The starting design was an antibody Fv directed at a DUF465 domain-containing protein from Alphaproteobacteria. All structures and binding outcomes described here were predicted by computation, and none was measured.

Target sequence: MNDDDDPAELLARLKEEHRLLDEEIERKRASGKADQLELARLKKAKLALKDRIADLDDQITPDIIA

Starting design: VH: EVQLVESGGGLVQPGGSLRLSCAASGFAFEITGMNWVRQAPGKGLEWVGQITPKYFDYTTHYAESVKGRFTISRDDSKNSLYLQMNSLKTEDTAVYYCARETFMLWNIEYWGQGTTVTVSS VL: DIVMTQTPLSLSVTPGQPASISCKSSQSVQNSNGQNYLNWVLQKPGQSPQRLIYEGSGRSSGVPDRFSGSGSGTDFTLKISRVEAEDVGVYYCMQNYSPPTFGQGTKLEIK

The predicted pose of the binder on its target:
């Protein structure tokens, strides 16, 4: 099995990528230099990353309410 | 950590075909745009093409020098990027790098180790 | 295609001295809001390329502050304030305003 089968480590990396993407979106928005198309692309990437994180999180720690 | 490992390089005759692979790990491959960049012996870097992620409909773009001959594809379930090279010419001789971009279009930030393609009769 | 022209193509520097590399594009690589789509890439001997500078002047993570990028539009400069032995390699400018194109490269060597 390769390291891609360690979902906890991947989840931590994806959460860090999500945090960095949030910072990049805010930096671009605050600078006023990014156009609307670039901001839309970043926001779509953020949504896709959030969905991947949620899916991986469910595989590791299913959301079960007793 | 982020890893990009190219394979499939080799010696091929002009007019032949070759398929390169790139195994990716350590990042969200399925939401990342991917690029191929090549470097001929003793020469500079040349962008070859790009494939966008699923949320941008897997759109591909190619340098004019390879358009119609090369096809980029990806398999998100295997974290793999591919370059199908057809009708190879001697000027296609190069080290081929797999490269990931940031979430910004064509903003290439990380490169693999490269695989060597030699087109010679 | 946007043509990227680097000068000089070769540079030999005594350690501790500054170095400067120019990159000119055949058309503007700056958007209407002033963002530059210009990167500097270093390829050390026997290694894969690595990005040093993005957006004309932003340093990539882990890049020492002796590297600085400046310029806008069509004219860009990479400066190394004090060259060290580990800086040897070939420096490329690359635009990502359109499908990427690279300069010819500037080989930096230590005297």
């Amino acid at each position: 099995m390769n390291d891609d089968d360690d979902p906890a480590e991947l989840l931590a990396r994806l959460k860090e990528e999500h945090r960095l993407l949030d910072e990049e979106i805010e930096r671009k928005r605050a600078s006023g230099k990014a156009d609307q198309l670039e901001l839309a692309r970043l926001k779509k990437a953020k949504l896709a990353l959030k969905d991947r994180i949620a899916d991986l999180d469910d595989q590791i720690t299913p959301d079960i309410i007793a | 950590e982020v890893q990009l490992v190219e394979s499939g390089g080799g010696l091929v005759q002009p007019g032949g075909s070759l398929r390169l692979s790139c195994a990716a790990s350590g990042f969200a491959f399925e939401i990342t745009g991917m690029n191929w960049v090549r470097q001929a012996p003793g020469k500079g870097l040349e962008w070859v093409g790009q494939i966008t992620p699923k949320y941008f409909d897997y759109t591909t773009h190619y340098a004019e020098s390879v358009k119609g001959r090369f096809t980029i594809s990806r398999d998100d379930s295997k974290n793999s990027l591919y370059l199908q090279m057809n009708s190879l010419k001697t000027e296609d001789t190069a080290v081929y790098y797999c490269a990931r971009e940031t979430f910004m279009l064509w903003n290439i930030e990380y490169w693999g180790q490269g695989t060597t393609v030699t087109v010679s009769s | 295609d946007i043509v990227m022209t680097q000068t000089p193509l070769s540079l030999s520097v005594t350690p501790g001295q500054p170095a400067s590399i120019s990159c000119k594009s055949s058309q503007s690589v700056q958007n209407s809001n002033g963002q530059n789509y210009l990167n500097w890439v270093l390829q050390k001997p026997g290694q894969s390329p690595q990005r040093l500078i993005y957006e004309g002047s932003g340093r990539s993570s882990g890049v020492p502050d002796r590297f600085s990028g400046s310029g806008s539009g069509t004219d860009f400069t990479l400066k190394i304030s004090r060259v060290e032995a580990e800086d040897v390699g070939v420096y490329y400018c690359m635009q990502n305003y359109s499908p990427p194109t690279f300069g010819q490269g500037t080989k930096l060597e230590i005297k």

Numbering is sequential along each chain. Antibody residues are labelled VH or VL, and unlabelled residues belong to the target.

The VH loops lay against the target's helices. VH I31 packed against A48 and L49, VH Y55 and VH F56 together covered R41, K44, A45 and A48, VH F103 met L21 and A45, and VH M104 rested on E38 and L42. Salt bridges joined VH E30 to R52 and VH R100 to E17. CDR-L1 held loop residue K33 and hydrogen-bonded to K28 and E38, while VL E55 paired with R27 and K28, close to the like-charged E24. This design was the first baseline.

## Variant 1: VH 26, 31 and 105

Three VH replacements, G to D at position 26, I to S at position 31 and L to I at position 105, lowered predicted affinity. The variant could not be placed reliably on the target. A small, polar serine probably gave up the packing of VH I31 against A48 and L49, although its effect was not isolated.

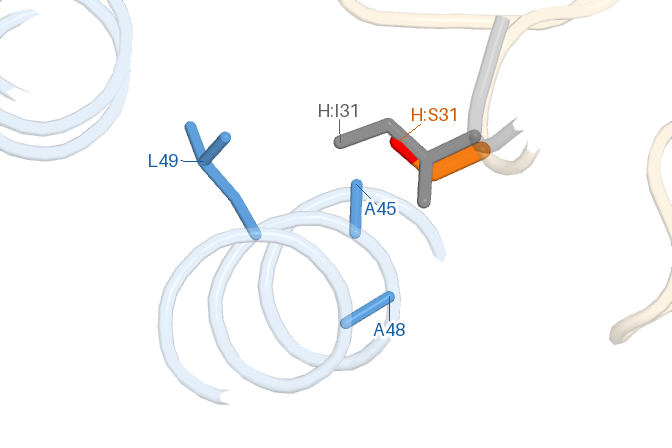
VH I to S at position 31 is overlaid on the baseline pose near A45, A48 and L49, with the old side chain gray, the new one orange and target residues blue. These views use one predicted model apiece and draw its polar contacts as dashes; the text follows the consensus of the predictions, so the two can differ.

## Variant 2: VH 27

The replacement F to R at position 27 of VH caused a large predicted loss. The phenylalanine had only grazed L14 and E17, too little to explain the drop, and no dependable pose emerged. A charged residue may have suited this leucine-rich region poorly or unsettled CDR-H1.

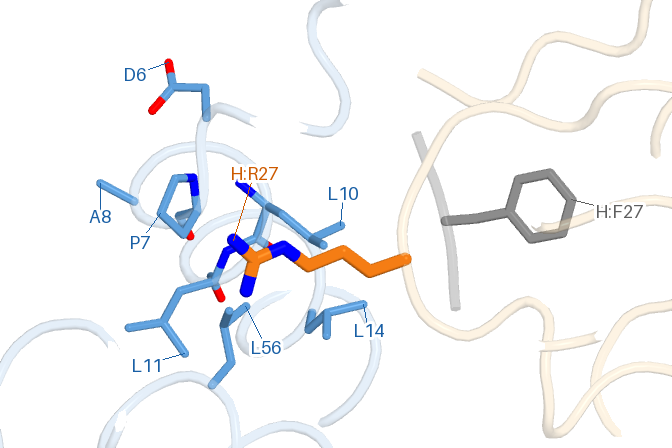
VH F to R at position 27 is laid onto the baseline pose near L10, L11, L14 and L56.

## Variant 3: VH 30, 31 and 56

In VH, E to Y at position 30, I to M at position 31 and F to W at position 56 were together expected to hurt binding. The resulting pose was uncertain. Tyrosine could not keep the salt bridge to R52, and the other replacements may have disturbed packing at A48 and L49 or at R41 and K44.

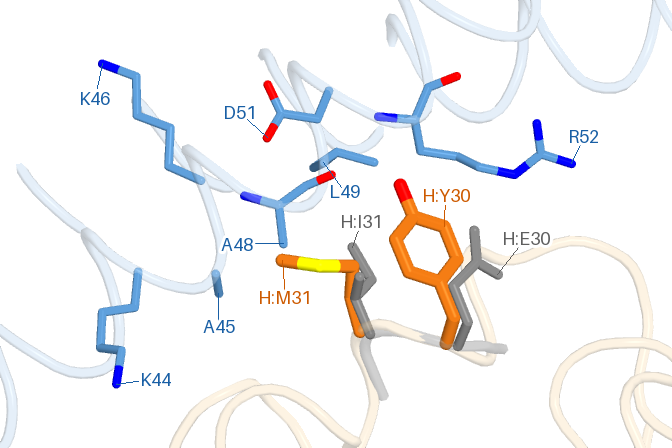
VH E to Y at position 30 and I to M at position 31 are overlaid on the baseline pose beside A48, L49 and R52.

## Variant 4: VH 100

With R to T at position 100 of VH, predicted affinity fell. The arginine had formed a salt bridge with E17, which a short, neutral threonine could not supply. Without a trustworthy pose, that loss could not be separated from an effect on the shape of CDR-H3.

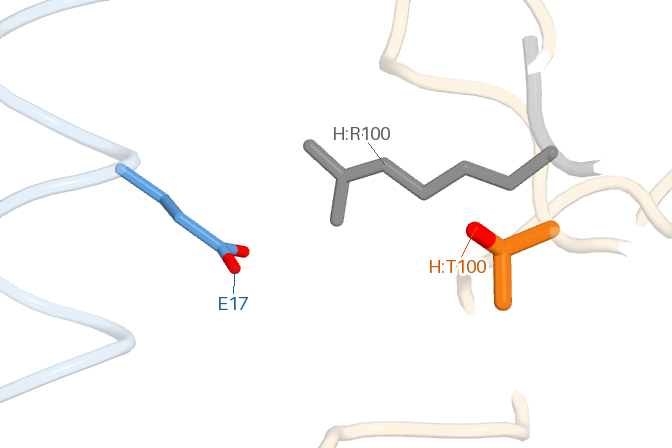
VH R to T at position 100 is shown with E17.

## Variant 5: VH 52

Changing T to E at position 52 of VH gave a predicted gain. Threonine had made no lasting target contact, whereas glutamate formed a salt bridge with R41. That arginine also gained a salt bridge to VH E101 and a hydrogen bond to the VH F103 backbone, suggesting that it had become an anchor between CDR-H2 and CDR-H3. Elsewhere, the VH G26 backbone bonded to R13. This variant became the baseline.

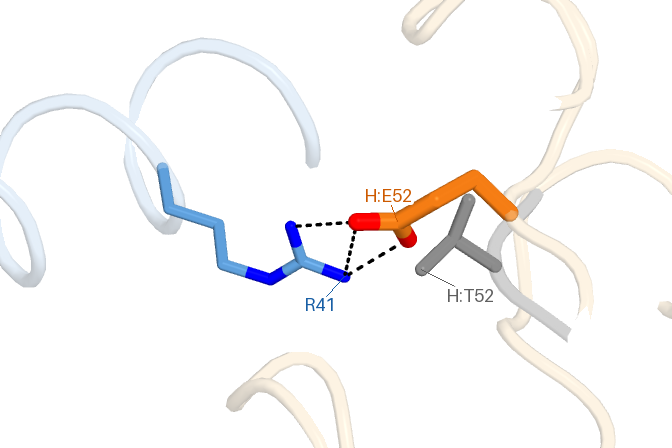
VH T to E at position 52 is shown with R41.

## Variant 6: VL 34

In VL, G to D at position 34 left predicted affinity about level. Both residues merely brushed K33, so the added acid apparently found no charge partner. Although VL N33 gained a hydrogen bond to the K33 backbone, the baseline was kept.

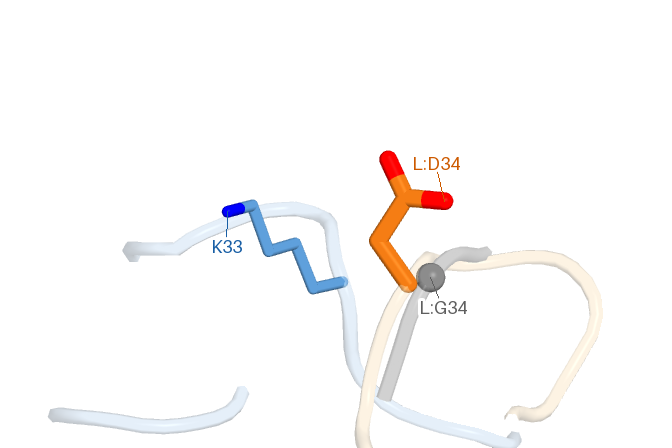
VL G to D at position 34 appears beside K33.

## Variant 7: VH 55

The replacement Y to F at position 55 of VH made little predicted difference and was not retained. The ring still lay against K44 and A45 but no longer against A48, suggesting that neither this contact nor the hydroxyl contributed much.

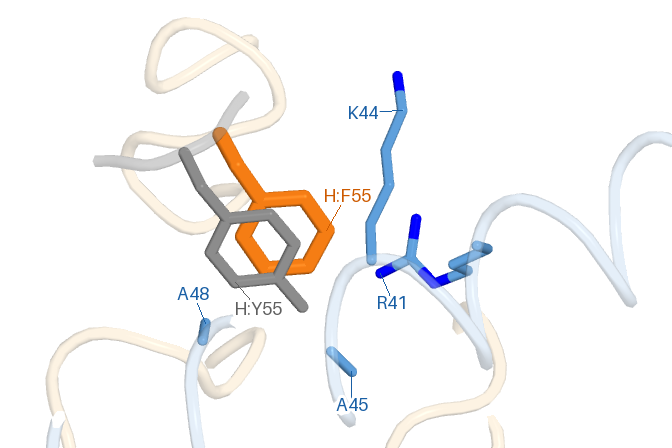
VH Y to F at position 55 is drawn with R41, K44, A45 and A48.

## Variant 8: VH 52 and 105, VL 34

Combining VH E to T at position 52, VH L to Y at position 105 and VL G to Q at position 34 was predicted to weaken binding sharply. No reliable complex was obtained. Both VH positions had engaged R41, by a salt bridge and by packing respectively. Removing the glutamate probably contributed, given variant 5, but the share of the other replacements was unresolved.

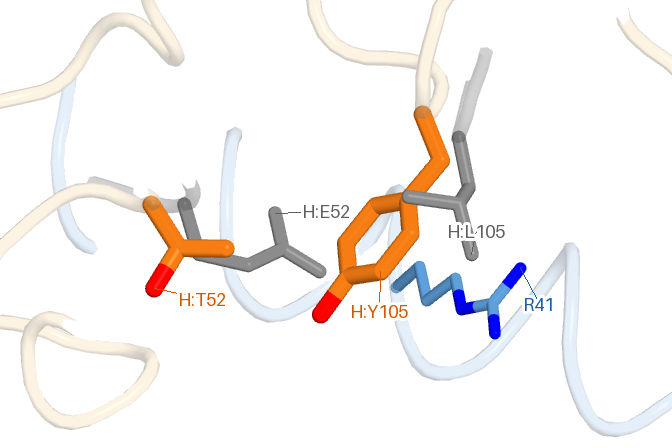
VH E to T at position 52 and L to Y at position 105 are shown with R41.

## Variant 9: VH 30

After E to Q at position 30 of VH, predicted affinity was essentially unchanged, and the baseline stood. Glutamine still packed against R52 and exchanged the salt bridge for a hydrogen bond, so a neutral polar partner seemed sufficient.

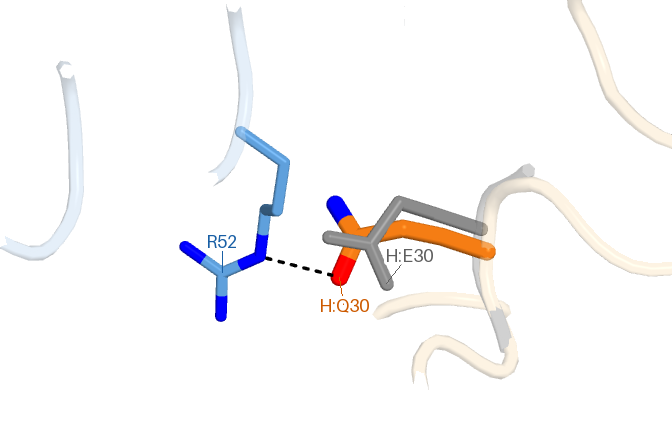
VH E to Q at position 30 appears beside R52.

## Variant 10: VH 26 and 52, VL 33

Together, VH G to Y at position 26, VH E to W at position 52 and VL N to Q at position 33 produced a large predicted loss. The original residues had contacted R13, R41 and K33 respectively, and the variant had no well-defined pose. Tryptophan removed an acidic partner of R41, and either new ring may have caused crowding.

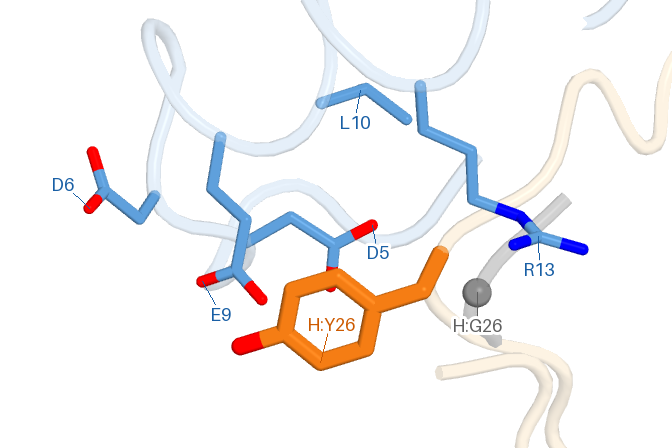
VH G to Y at position 26 is drawn near E9, L10 and R13.

## Variant 11: VH 30, VL 33 and 35

With VH E to K at position 30, VL N to D at position 33 and VL Q to H at position 35, predicted affinity fell steeply. The new contacts could not be assigned. Lysine may have repelled R52, and histidine may have failed to reproduce the hydrogen bonds from VL Q35 to K28 and E38.

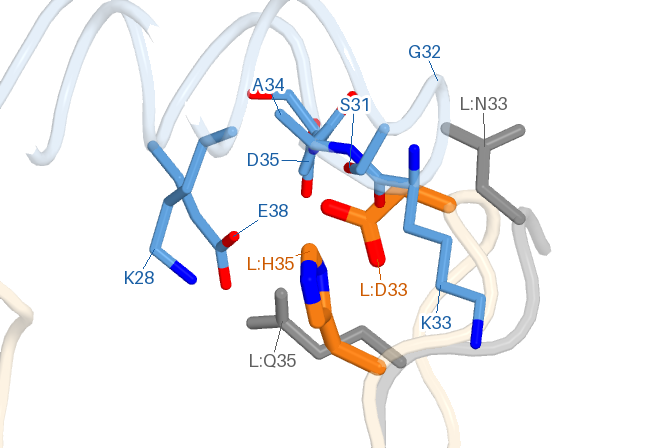
VL N to D at position 33 and Q to H at position 35 are overlaid on the baseline pose near K28, K33 and E38.

## Variant 12: VH 104

The replacement M to S at position 104 of VH was predicted to strengthen binding. Methionine had packed against E38 and L42, while serine hydrogen-bonded to E38, plausibly a better match for a carboxylate. VH F103 gained packing with L20 and E24 but left A45, and VL Y37 stopped packing against E38. Serine was carried into the baseline.

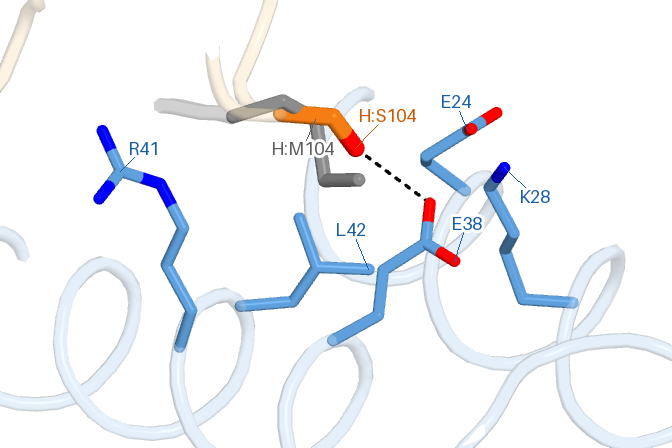
VH M to S at position 104 is shown with E38, R41 and L42.

## Variant 13: VL 37

Changing Y to R at position 37 of VL was expected to hurt binding severely. Tyrosine had hydrogen-bonded to E38, and arginine yielded no credible pose despite its complementary charge. The site may have depended on a rigid ring to position the bonding group.

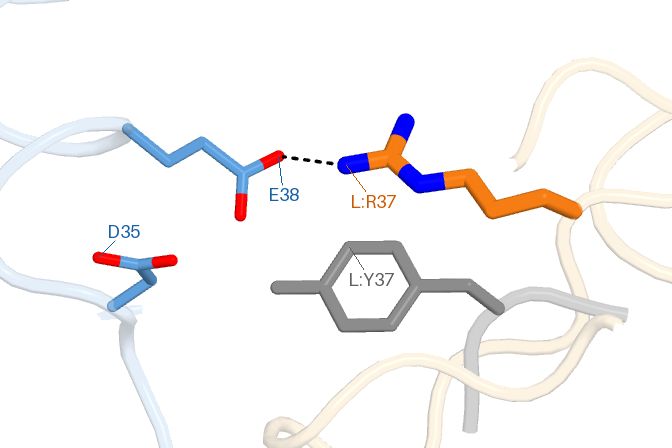
VL Y to R at position 37 appears with D35 and E38.

## Variant 14: VH 28 and 101, VL 33

The combination of VH A to P at position 28, VH E to N at position 101 and VL N to V at position 33 brought a predicted loss. Proline added packing with L14 and valine with A34, while VH F103 moved from E17, L20 and E24 to A45 and L49. Asparagine lost the salt bridge to R41, which may have outweighed the added packing.

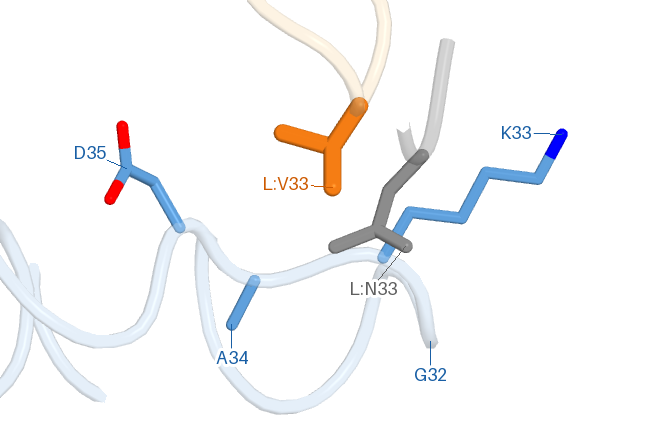
VL N to V at position 33 is drawn with G32, K33, A34 and D35.

## Variant 15: VH 28, 31 and 32

When VH received A to S at position 28, I to F at position 31 and T to F at position 32, predicted affinity rose. VH S28 hydrogen-bonded to E17 through both backbone and side chain, where alanine had only packed. VH F31 kept A48 and L49 and also reached L14 and R52, whereas VH F32 scarcely met E17.

The VH Y55 backbone bonded to K44, and VH F103 traded E17 for A45 and L49. VH R100 lost its salt bridge to E17, and VH E30 its packing with R52. Fuller hydrophobic coverage and the new hydrogen bonds were plausible causes, though no replacement was tested alone. All three entered the baseline.

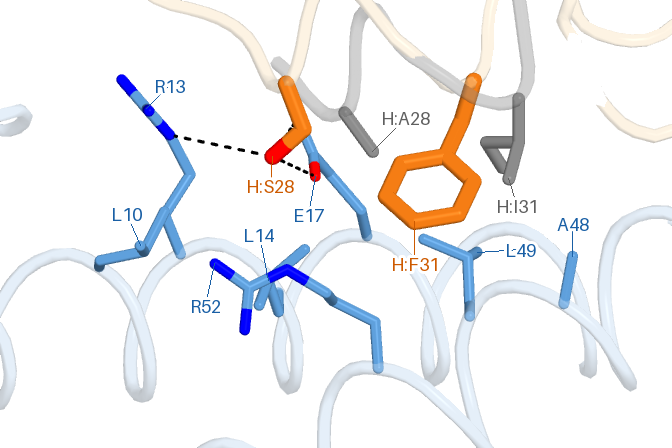
VH A to S at position 28 and I to F at position 31 are shown with L14, E17, A48, L49 and R52.

## Variant 16: VH 52

The replacement E to R at position 52 of VH greatly reduced predicted affinity. Arginine paired with E38 instead of R41, and the pose shifted. VH F31 lost L14, and VH Y55 and VH F56 lost contacts with K44. New contacts, including VH F32 with E17, apparently did not offset reversing the charge beside R41.

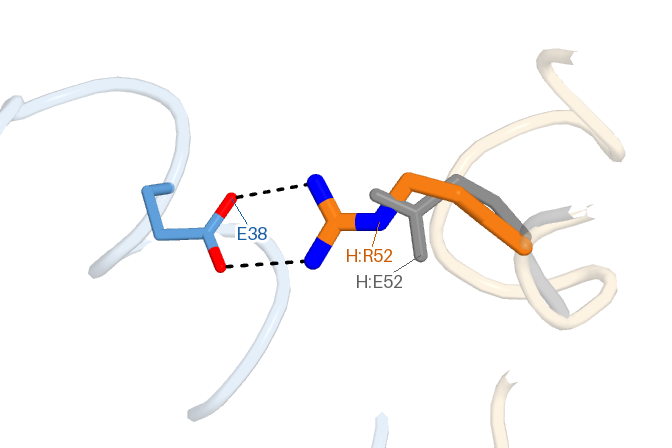
VH E to R at position 52 is shown with E38, with the baseline antibody laid onto the new pose.

## The resulting design

Variant 15 was the best overall, with predicted binding far stronger than that of the start. It differed only in VH, carrying VH S28, VH F31, VH F32, VH E52 and VH S104.

Final design: VH: EVQLVESGGGLVQPGGSLRLSCAASGFSFEFFGMNWVRQAPGKGLEWVGQIEPKYFDYTTHYAESVKGRFTISRDDSKNSLYLQMNSLKTEDTAVYYCARETFSLWNIEYWGQGTTVTVSS VL: DIVMTQTPLSLSVTPGQPASISCKSSQSVQNSNGQNYLNWVLQKPGQSPQRLIYEGSGRSSGVPDRFSGSGSGTDFTLKISRVEAEDVGVYYCMQNYSPPTFGQGTKLEIK

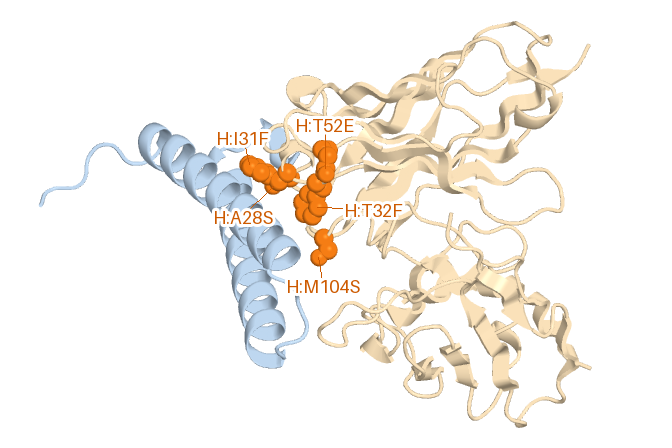
The whole final complex is shown with the target pale blue, the antibody pale orange and side chains that differ from the start as orange spheres.

The predictions favored acidic partners for R41, most clearly at VH 52 and probably at VH 101. They preferred serine to methionine at VH 104, although its hydrogen bond to E38 was not among the final contacts. As a group, they favored a small hydrogen-bonding residue at VH 28 facing E17 and aromatic rings at VH 31 and VH 32, the first spanning L14, A48 and L49. Rings at VH 55, VH 56 and VH 103 covered more of the helical surface, while VL Q35 and VL Y37 supplied neutral hydrogen-bond partners for E38. Glutamine was tolerated at VH 30, as was phenylalanine at VH 55.

The single replacements to avoid, by these predictions, were arginine at VH 27, VH 52 or VL 37 and threonine at VH 100. Every variant that took an acidic partner away from R41 was predicted to bind more weakly.